# Exploring a nanobody interface with a DUF192 protein

Our target is a DUF192 domain-containing protein from Burkholderiales: MTYIKPMTHAYRPFARRTAVAWLAGLVLSLALPAGAQDRAQRLPAVELRAGFHLIRAKVARTPEQRAIGLMHRKELGANDGMLFVFEQPATQCFWMKNTLIPLSIAFLDDQGRVVNIADMQPQSLDSHCSARPVRFALEMNQGWFARRGIEPGFKLDGPPFAPAR

Here is our starting nanobody, numbered sequentially like the target: QVQLVESGGGLVQAGGSLRLSCAASGITFSIRPMGWYRQAPGKERELVAGISRSGRSTYYADSVKGRFTISRDNAKNTVYLQMNSLKPEDTAVYYCAALPSSLDFRTYWGQGTQVTVSS

A model of the two together, with the target as the first chain:
Amino acid sequence: MTYIKPMTHAYRPFARRTAVAWLAGLVLSLALPAGAQDRAQRLPAVELRAGFHLIRAKVARTPEQRAIGLMHRKELGANDGMLFVFEQPATQCFWMKNTLIPLSIAFLDDQGRVVNIADMQPQSLDSHCSARPVRFALEMNQGWFARRGIEPGFKLDGPPFAPAR
Amino acid sequence: QVQLVESGGGLVQAGGSLRLSCAASGITFSIRPMGWYRQAPGKERELVAGISRSGRSTYYADSVKGRFTISRDNAKNTVYLQMNSLKPEDTAVYYCAALPSSLDFRTYWGQGTQVTVSS
């Protein structure tokens, strides 16, 4: 069964209108047409900067794109990641269902400042949530932020975050 | 138009030294962090060293710490990479990058300069 990364209360793939985000993978369902989407998705990329480090982040904006995330990927380039973009700020929650590689997630405010970071284990159903409402979450290989001294309060730069001047 | 022009690459024996230069034009150099990256055949481009706009803060990849020194001269719009104790594994094309600033989120790249370290 190909799973979508469901989000709890604060995340809804189609409208953020319900507290039910597939109820932790109980979405049995309806993989019709079944099995068609067991491959990693392809998305446009944006370049972000964290100090001297450049990040090539795939952008997941639609509810479907966000729900699939990095599922089924067997590897991720050393500075490749995924930026999840939400239409409204909310407490965002992530898990690692169907995600095969260890990841770290940084929750970012509208200006690209790190709110909190969590390390996430492959295929774990544990929920990892933003400490306050956010519109952005960035997934990288596990430990990527820590090895570079990136902690809460650190500001990332990139087109999604900065207003014109 | 933005130009970054690297120079100083070449062939050198292991244990030798090279000094790379990157001259920038068409940007406001003094507000940009700068980086040196390298790419060996079949490998991803990697950050080697970085330097803040003022020059007071630097970064080095673990593989080059203690051997390479990044510096900049804002009056000349130039960033440098002094490479000492070179090893065959340092063989790559070296690229200068003008990193994003708050005023311009684009990264600008030079054309690259080949560094070859023979054993």

Every structure we discuss is computer-generated, and every effect on binding is predicted from those models rather than measured.

## 1. L99T

We begin in the binder's CDR3, where L99 rests against target F52 and L54. With L99T in place, predicted binding falls sharply, so the start remains our working design. No reliable pose emerges. Threonine is shorter and more polar, and probably cannot fill leucine's place between those hydrophobic residues.

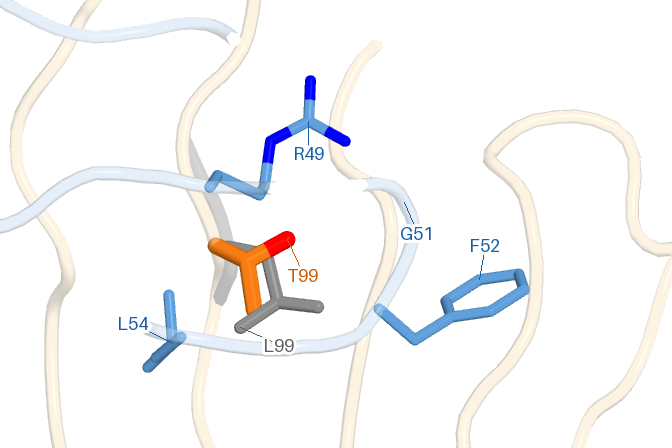
L99T laid onto the earlier pose near target R49, F52 and L54, with the old side chain gray, the new one orange and target residues blue. Throughout, dashed lines are the polar contacts of just the one model drawn; the description keeps to bonds found in a majority of the models.

## 2. L99F+F105D

Now we change that leucine along with CDR3's F105, which lies against target G158 and P159. L99F+F105D, compared with the working design, is predicted to reduce affinity greatly. Again the pose is uncertain. A ring may fit poorly at 99, or a charge may be unwelcome on the nonpolar loop surface; we cannot separate the two.

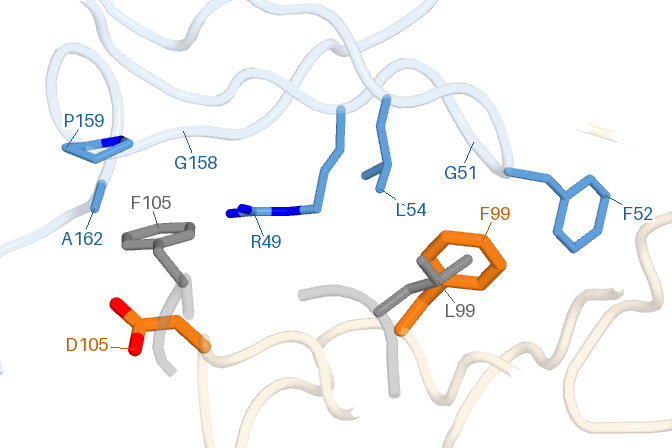
L99F+F105D with target F52, L54, G158 and P159.

## 3. F105W+R106K

This mutant changes F105, on the target's G158–P159 loop, and its neighbour R106, which has no lasting target contact. The short version for F105W+R106K: likely better binding. Both substitutions enter the working design.

W105 extends the contact to target D157, while K106 stays unengaged. Nearby, binder L99 picks up target R49, and P100 shifts its packing from R49 to L54. The broader ring is a plausible cause, though it is not tested alone.

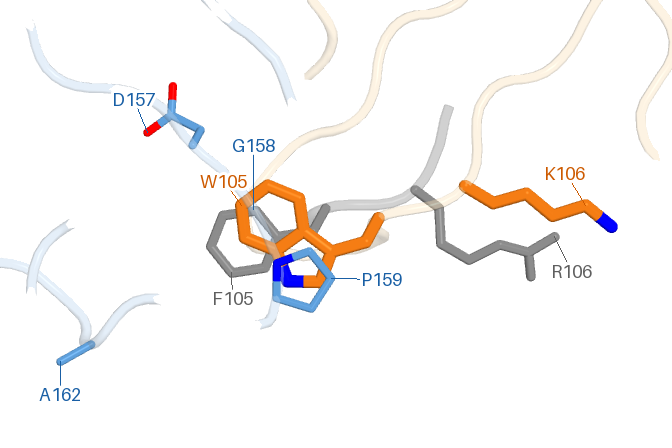
F105W+R106K with target D157, G158 and P159.

## 4. S52N

Over in CDR2, the binder's S52 only grazes the target's F52. Bearing S52N, the binder is predicted to bind with about unchanged strength, and we keep serine. Asparagine also just brushes the ring, apparently adding nothing useful.

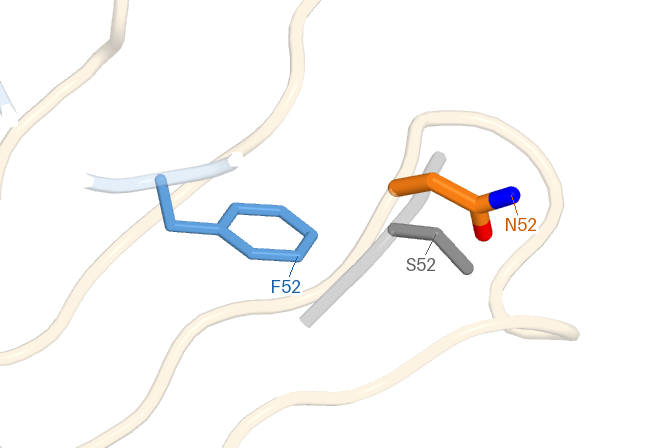
S52N beside target F52.

## 5. P33G+S52Y+Y59L

Here we change three binder residues around target F52: CDR1's P33 leans on it, S52 skims it, and CDR2's Y59 touches both it and target H53. Judged against the working design, the P33G+S52Y+Y59L mutant's predicted hold is far looser.

Y52 does meet the ring, but G33 nearly loses it, L59 misses H53, and binder P100 leaves target L54. Those losses may outweigh the gain, though we cannot blame any one substitution.

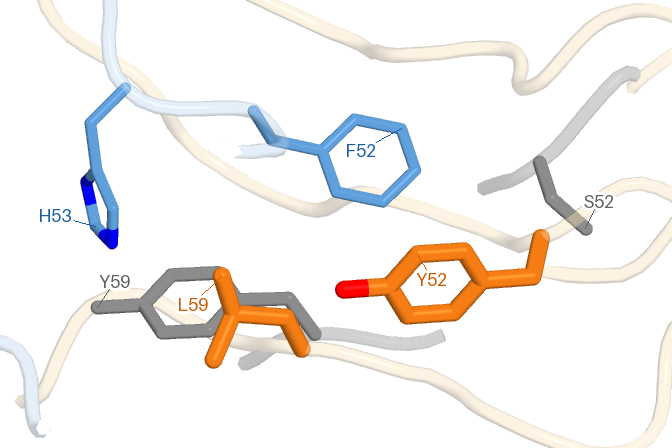
Y59L and S52Y with target F52 and H53.

## 6. P33D

Let's take P33 alone, again starting from its contact with target F52. As a variant of the working design, P33D is predicted to be a stronger binder, and we carry it forward.

Aspartate keeps the F52 contact and forms a salt bridge with target R49, while binder P100 resumes packing against that arginine. The likely lesson is to supply a complementary charge without giving up existing packing.

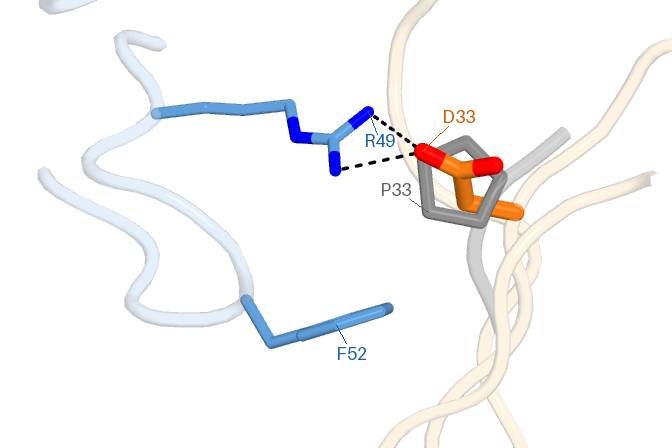
P33D with target R49 and F52.

## 7. G50H

The binder's G50, in CDR2, makes only glancing contact with target F52. With G50H in place, predicted binding drops steeply.

Histidine presses against F52 and hydrogen-bonds to its backbone, and binder W105 gains contacts with target E47 and R49. But framework Y37 loses its own bond to the F52 backbone and its contact with L54, and D33 stops packing against R49. Histidine may be too bulky here: new contacts do not guarantee a better fit.

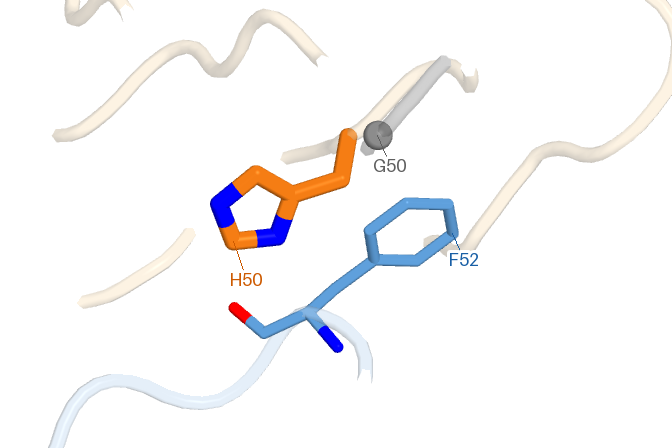
G50H beside target F52.

## 8. S52T

Back to binder S52, at the fringe of target F52. S52T, compared with the working design, is predicted to roughly preserve affinity, so serine stays. The extra methyl group hardly engages the ring. Framework E44 loses contact with target G77 and A78, apparently at little cost.

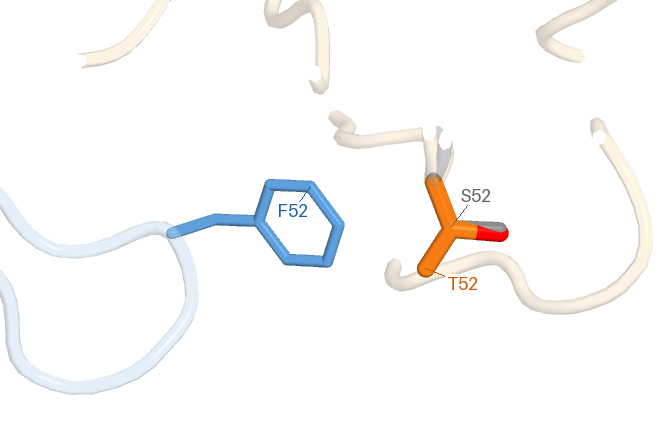
S52T beside target F52.

## 9. R53S

Next door in CDR2, binder R53 has no persistent partner on the target. The short version for R53S: likely no real change, and we do not adopt it here. Serine finds no partner either, suggesting this side chain matters little. Binder T107 gains a backbone hydrogen bond to target E47, without evident benefit.

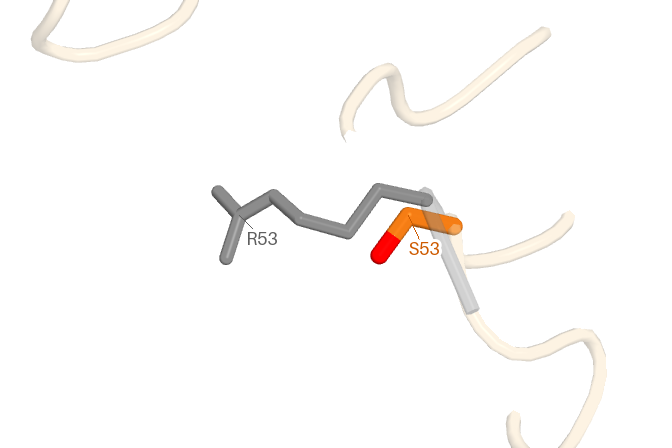
R53S, with no target residue close enough to be drawn.

## 10. D33Q+L99I

Binder D33 and L99 both touch target R49 and F52, with D33 supplying the salt bridge. Bearing D33Q+L99I, the binder is predicted to bind much less strongly.

Neutral glutamine keeps F52 but loses R49. Isoleucine, branching closer to the backbone, trades F52 for L54, and binder P100 stops packing on R49. Lost charge pairing and altered shape could both contribute, despite new packing by binder W105 and T107.

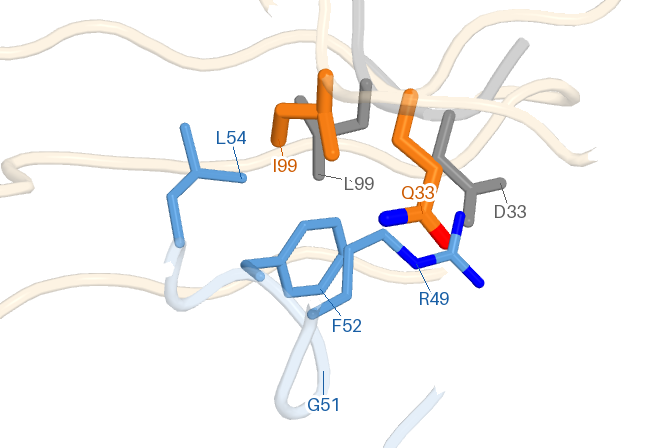
D33Q+L99I with target R49, F52 and L54.

## 11. S52T+R53S

What if we combine substitutions at binder S52, which skims target F52, and the unengaged R53? Judged against the working design, the S52T+R53S mutant's predicted hold is neither appreciably firmer nor looser. Their contacts are unchanged, consistent with two peripheral side chains, and we keep the working design.

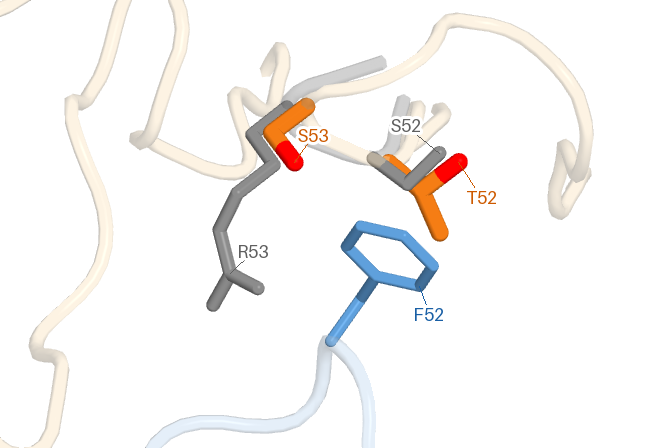
S52T+R53S near target F52.

## 12. G50I+W105Q

This mutant changes binder G50, just brushing target F52, and W105, which covers target D157, G158 and P159. As a variant of the working design, G50I+W105Q is predicted to be a far weaker binder. We have no dependable pose to inspect. Isoleucine may crowd position 50, and glutamine gives up the broad aromatic face at 105.

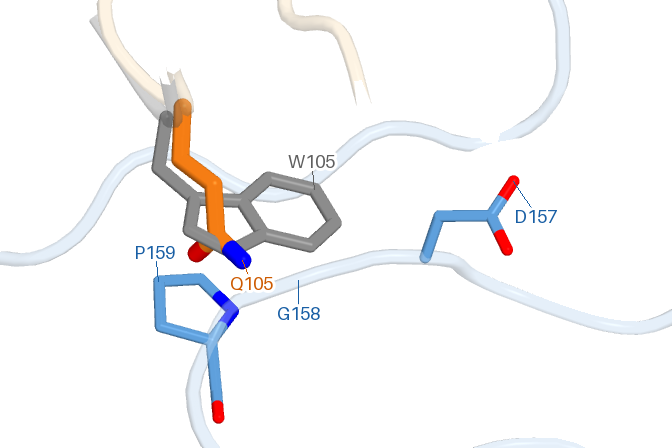
W105Q laid onto the earlier pose near target D157, G158 and P159.

## 13. G50A+R53S+L103R

We revisit G50, at the edge of target F52, together with R53 and CDR3's L103, neither of which steadily touches the target. With G50A+R53S+L103R in place, predicted binding rises, and all three join the working design.

A50 and binder S52 now nestle against F52. W105 gains target L48 and a hydrogen bond to the E47 backbone, while framework Y37 loses F52 and L54, and W109 also loses L54. S53 and R103 remain unengaged. Alanine's methyl may fill a gap too small for histidine or isoleucine, but this mutant does not isolate it.

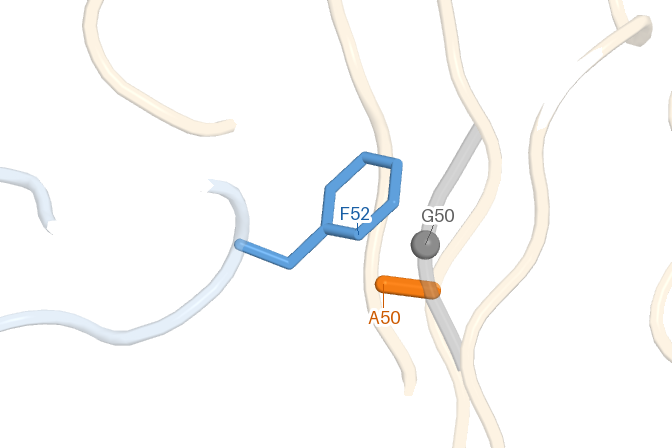
G50A beside target F52.

## 14. P100V+S102R+W105F

In CDR3, P100 touches target R49 and L54, and S102 has no regular partner. W105 now spans target E47 through R49 and D157 through P159. P100V+S102R+W105F, compared with the working design, is predicted to reduce affinity greatly.

V100 keeps the backbone hydrogen bond to R49 but swaps L54 for E47, and R102 stays unengaged. F105 reaches only G158 and P159. The smaller ring and the loss of proline's rigidity are both plausible causes.

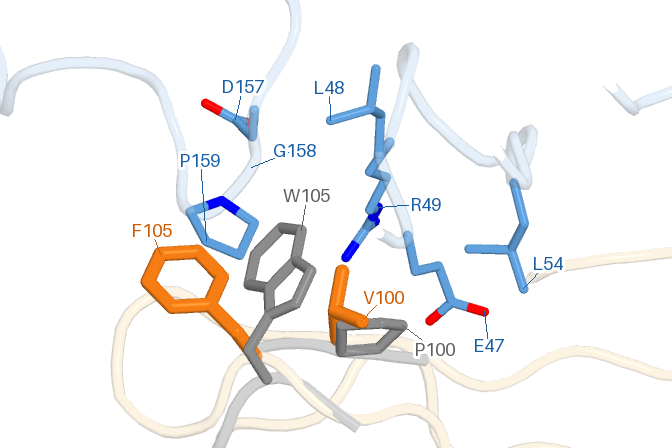
W105F and P100V with target E47, R49, L54, G158 and P159.

## 15. I51L+T58V+Y59A

In CDR2, I51 and T58 graze target F52, while Y59 lies against F52 and H53. The short version for I51L+T58V+Y59A: likely worse binding.

L51 and V58 remain marginal, and A59 loses H53. Binder D33 also stops packing on target R49. Y37 recovers its contacts, and E44 trades target G77 and A78 for a salt bridge with R148. Removing the tyrosine ring may be the cost, though it does not change alone.

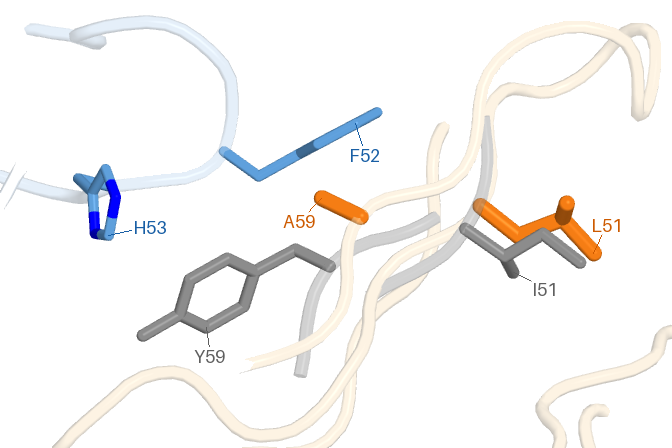
Y59A and I51L with target F52 and H53.

## 16. S52Y+Y59N+L99I

Binder S52, Y59 and L99 all contact target F52; Y59 also reaches H53, and L99 reaches R49 and L54. Bearing S52Y+Y59N+L99I, the binder is predicted to bind far less strongly.

All three keep F52, but N59 loses H53 and I99 loses L54. Binder D33 and P100 stop packing against R49, although Y37 regains its contacts. Touching F52 seems insufficient when the surrounding fit deteriorates.

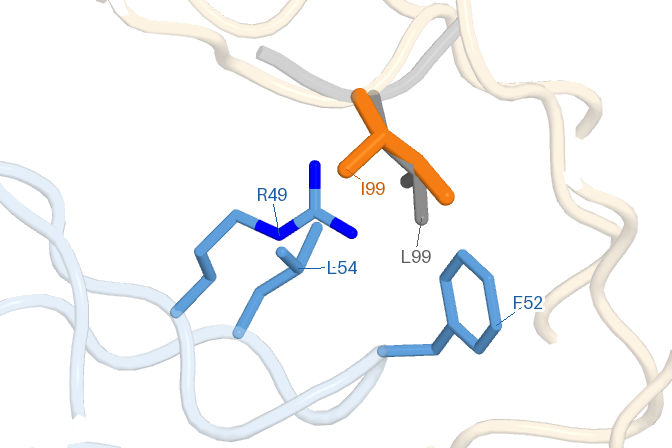
L99I with target R49, F52 and L54.

## What this target wants

Our best design is mutant 13, which carries P33D+G50A+R53S+L103R+F105W+R106K. It has a confidently modelled interface and is predicted to bind far better than the start.

Its sequence is: QVQLVESGGGLVQAGGSLRLSCAASGITFSIRDMGWYRQAPGKERELVAAISSSGRSTYYADSVKGRFTISRDNAKNTVYLQMNSLKPEDTAVYYCAALPSSRDWKTYWGQGTQVTVSS

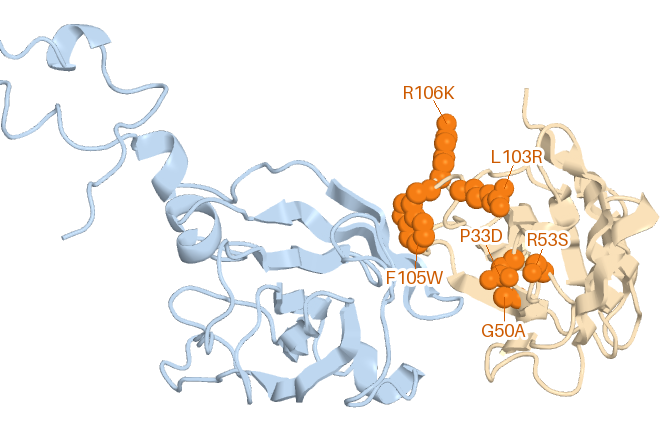
The final complex, with the target pale blue, the binder pale orange and side chains that differ from the start as orange spheres.

The predictions favor a close fit around target F52, supplied by binder D33, L47, A50, S52, Y59 and L99. Position 50 appears to need something small, and tyrosine at 59 also reaches target H53. Leucine looks best at 99, where every mutant carrying a replacement fares much worse.

They also favor aspartate at 33 opposite target R49, the one gain we can assign to a single substitution. Binder P100 and T107 add hydrogen bonds to target R49 and E47, while tryptophan at 105 links that strand to the D157–P159 loop.

Small polar residues seem interchangeable at binder position 52, and 53 accepts arginine or serine. The models argue against bulk at 50 and against threonine at 99. From combined substitutions, they more tentatively discourage tyrosine at 52, losing the charge at 33, replacing P100, or shrinking the rings at 59 and 105.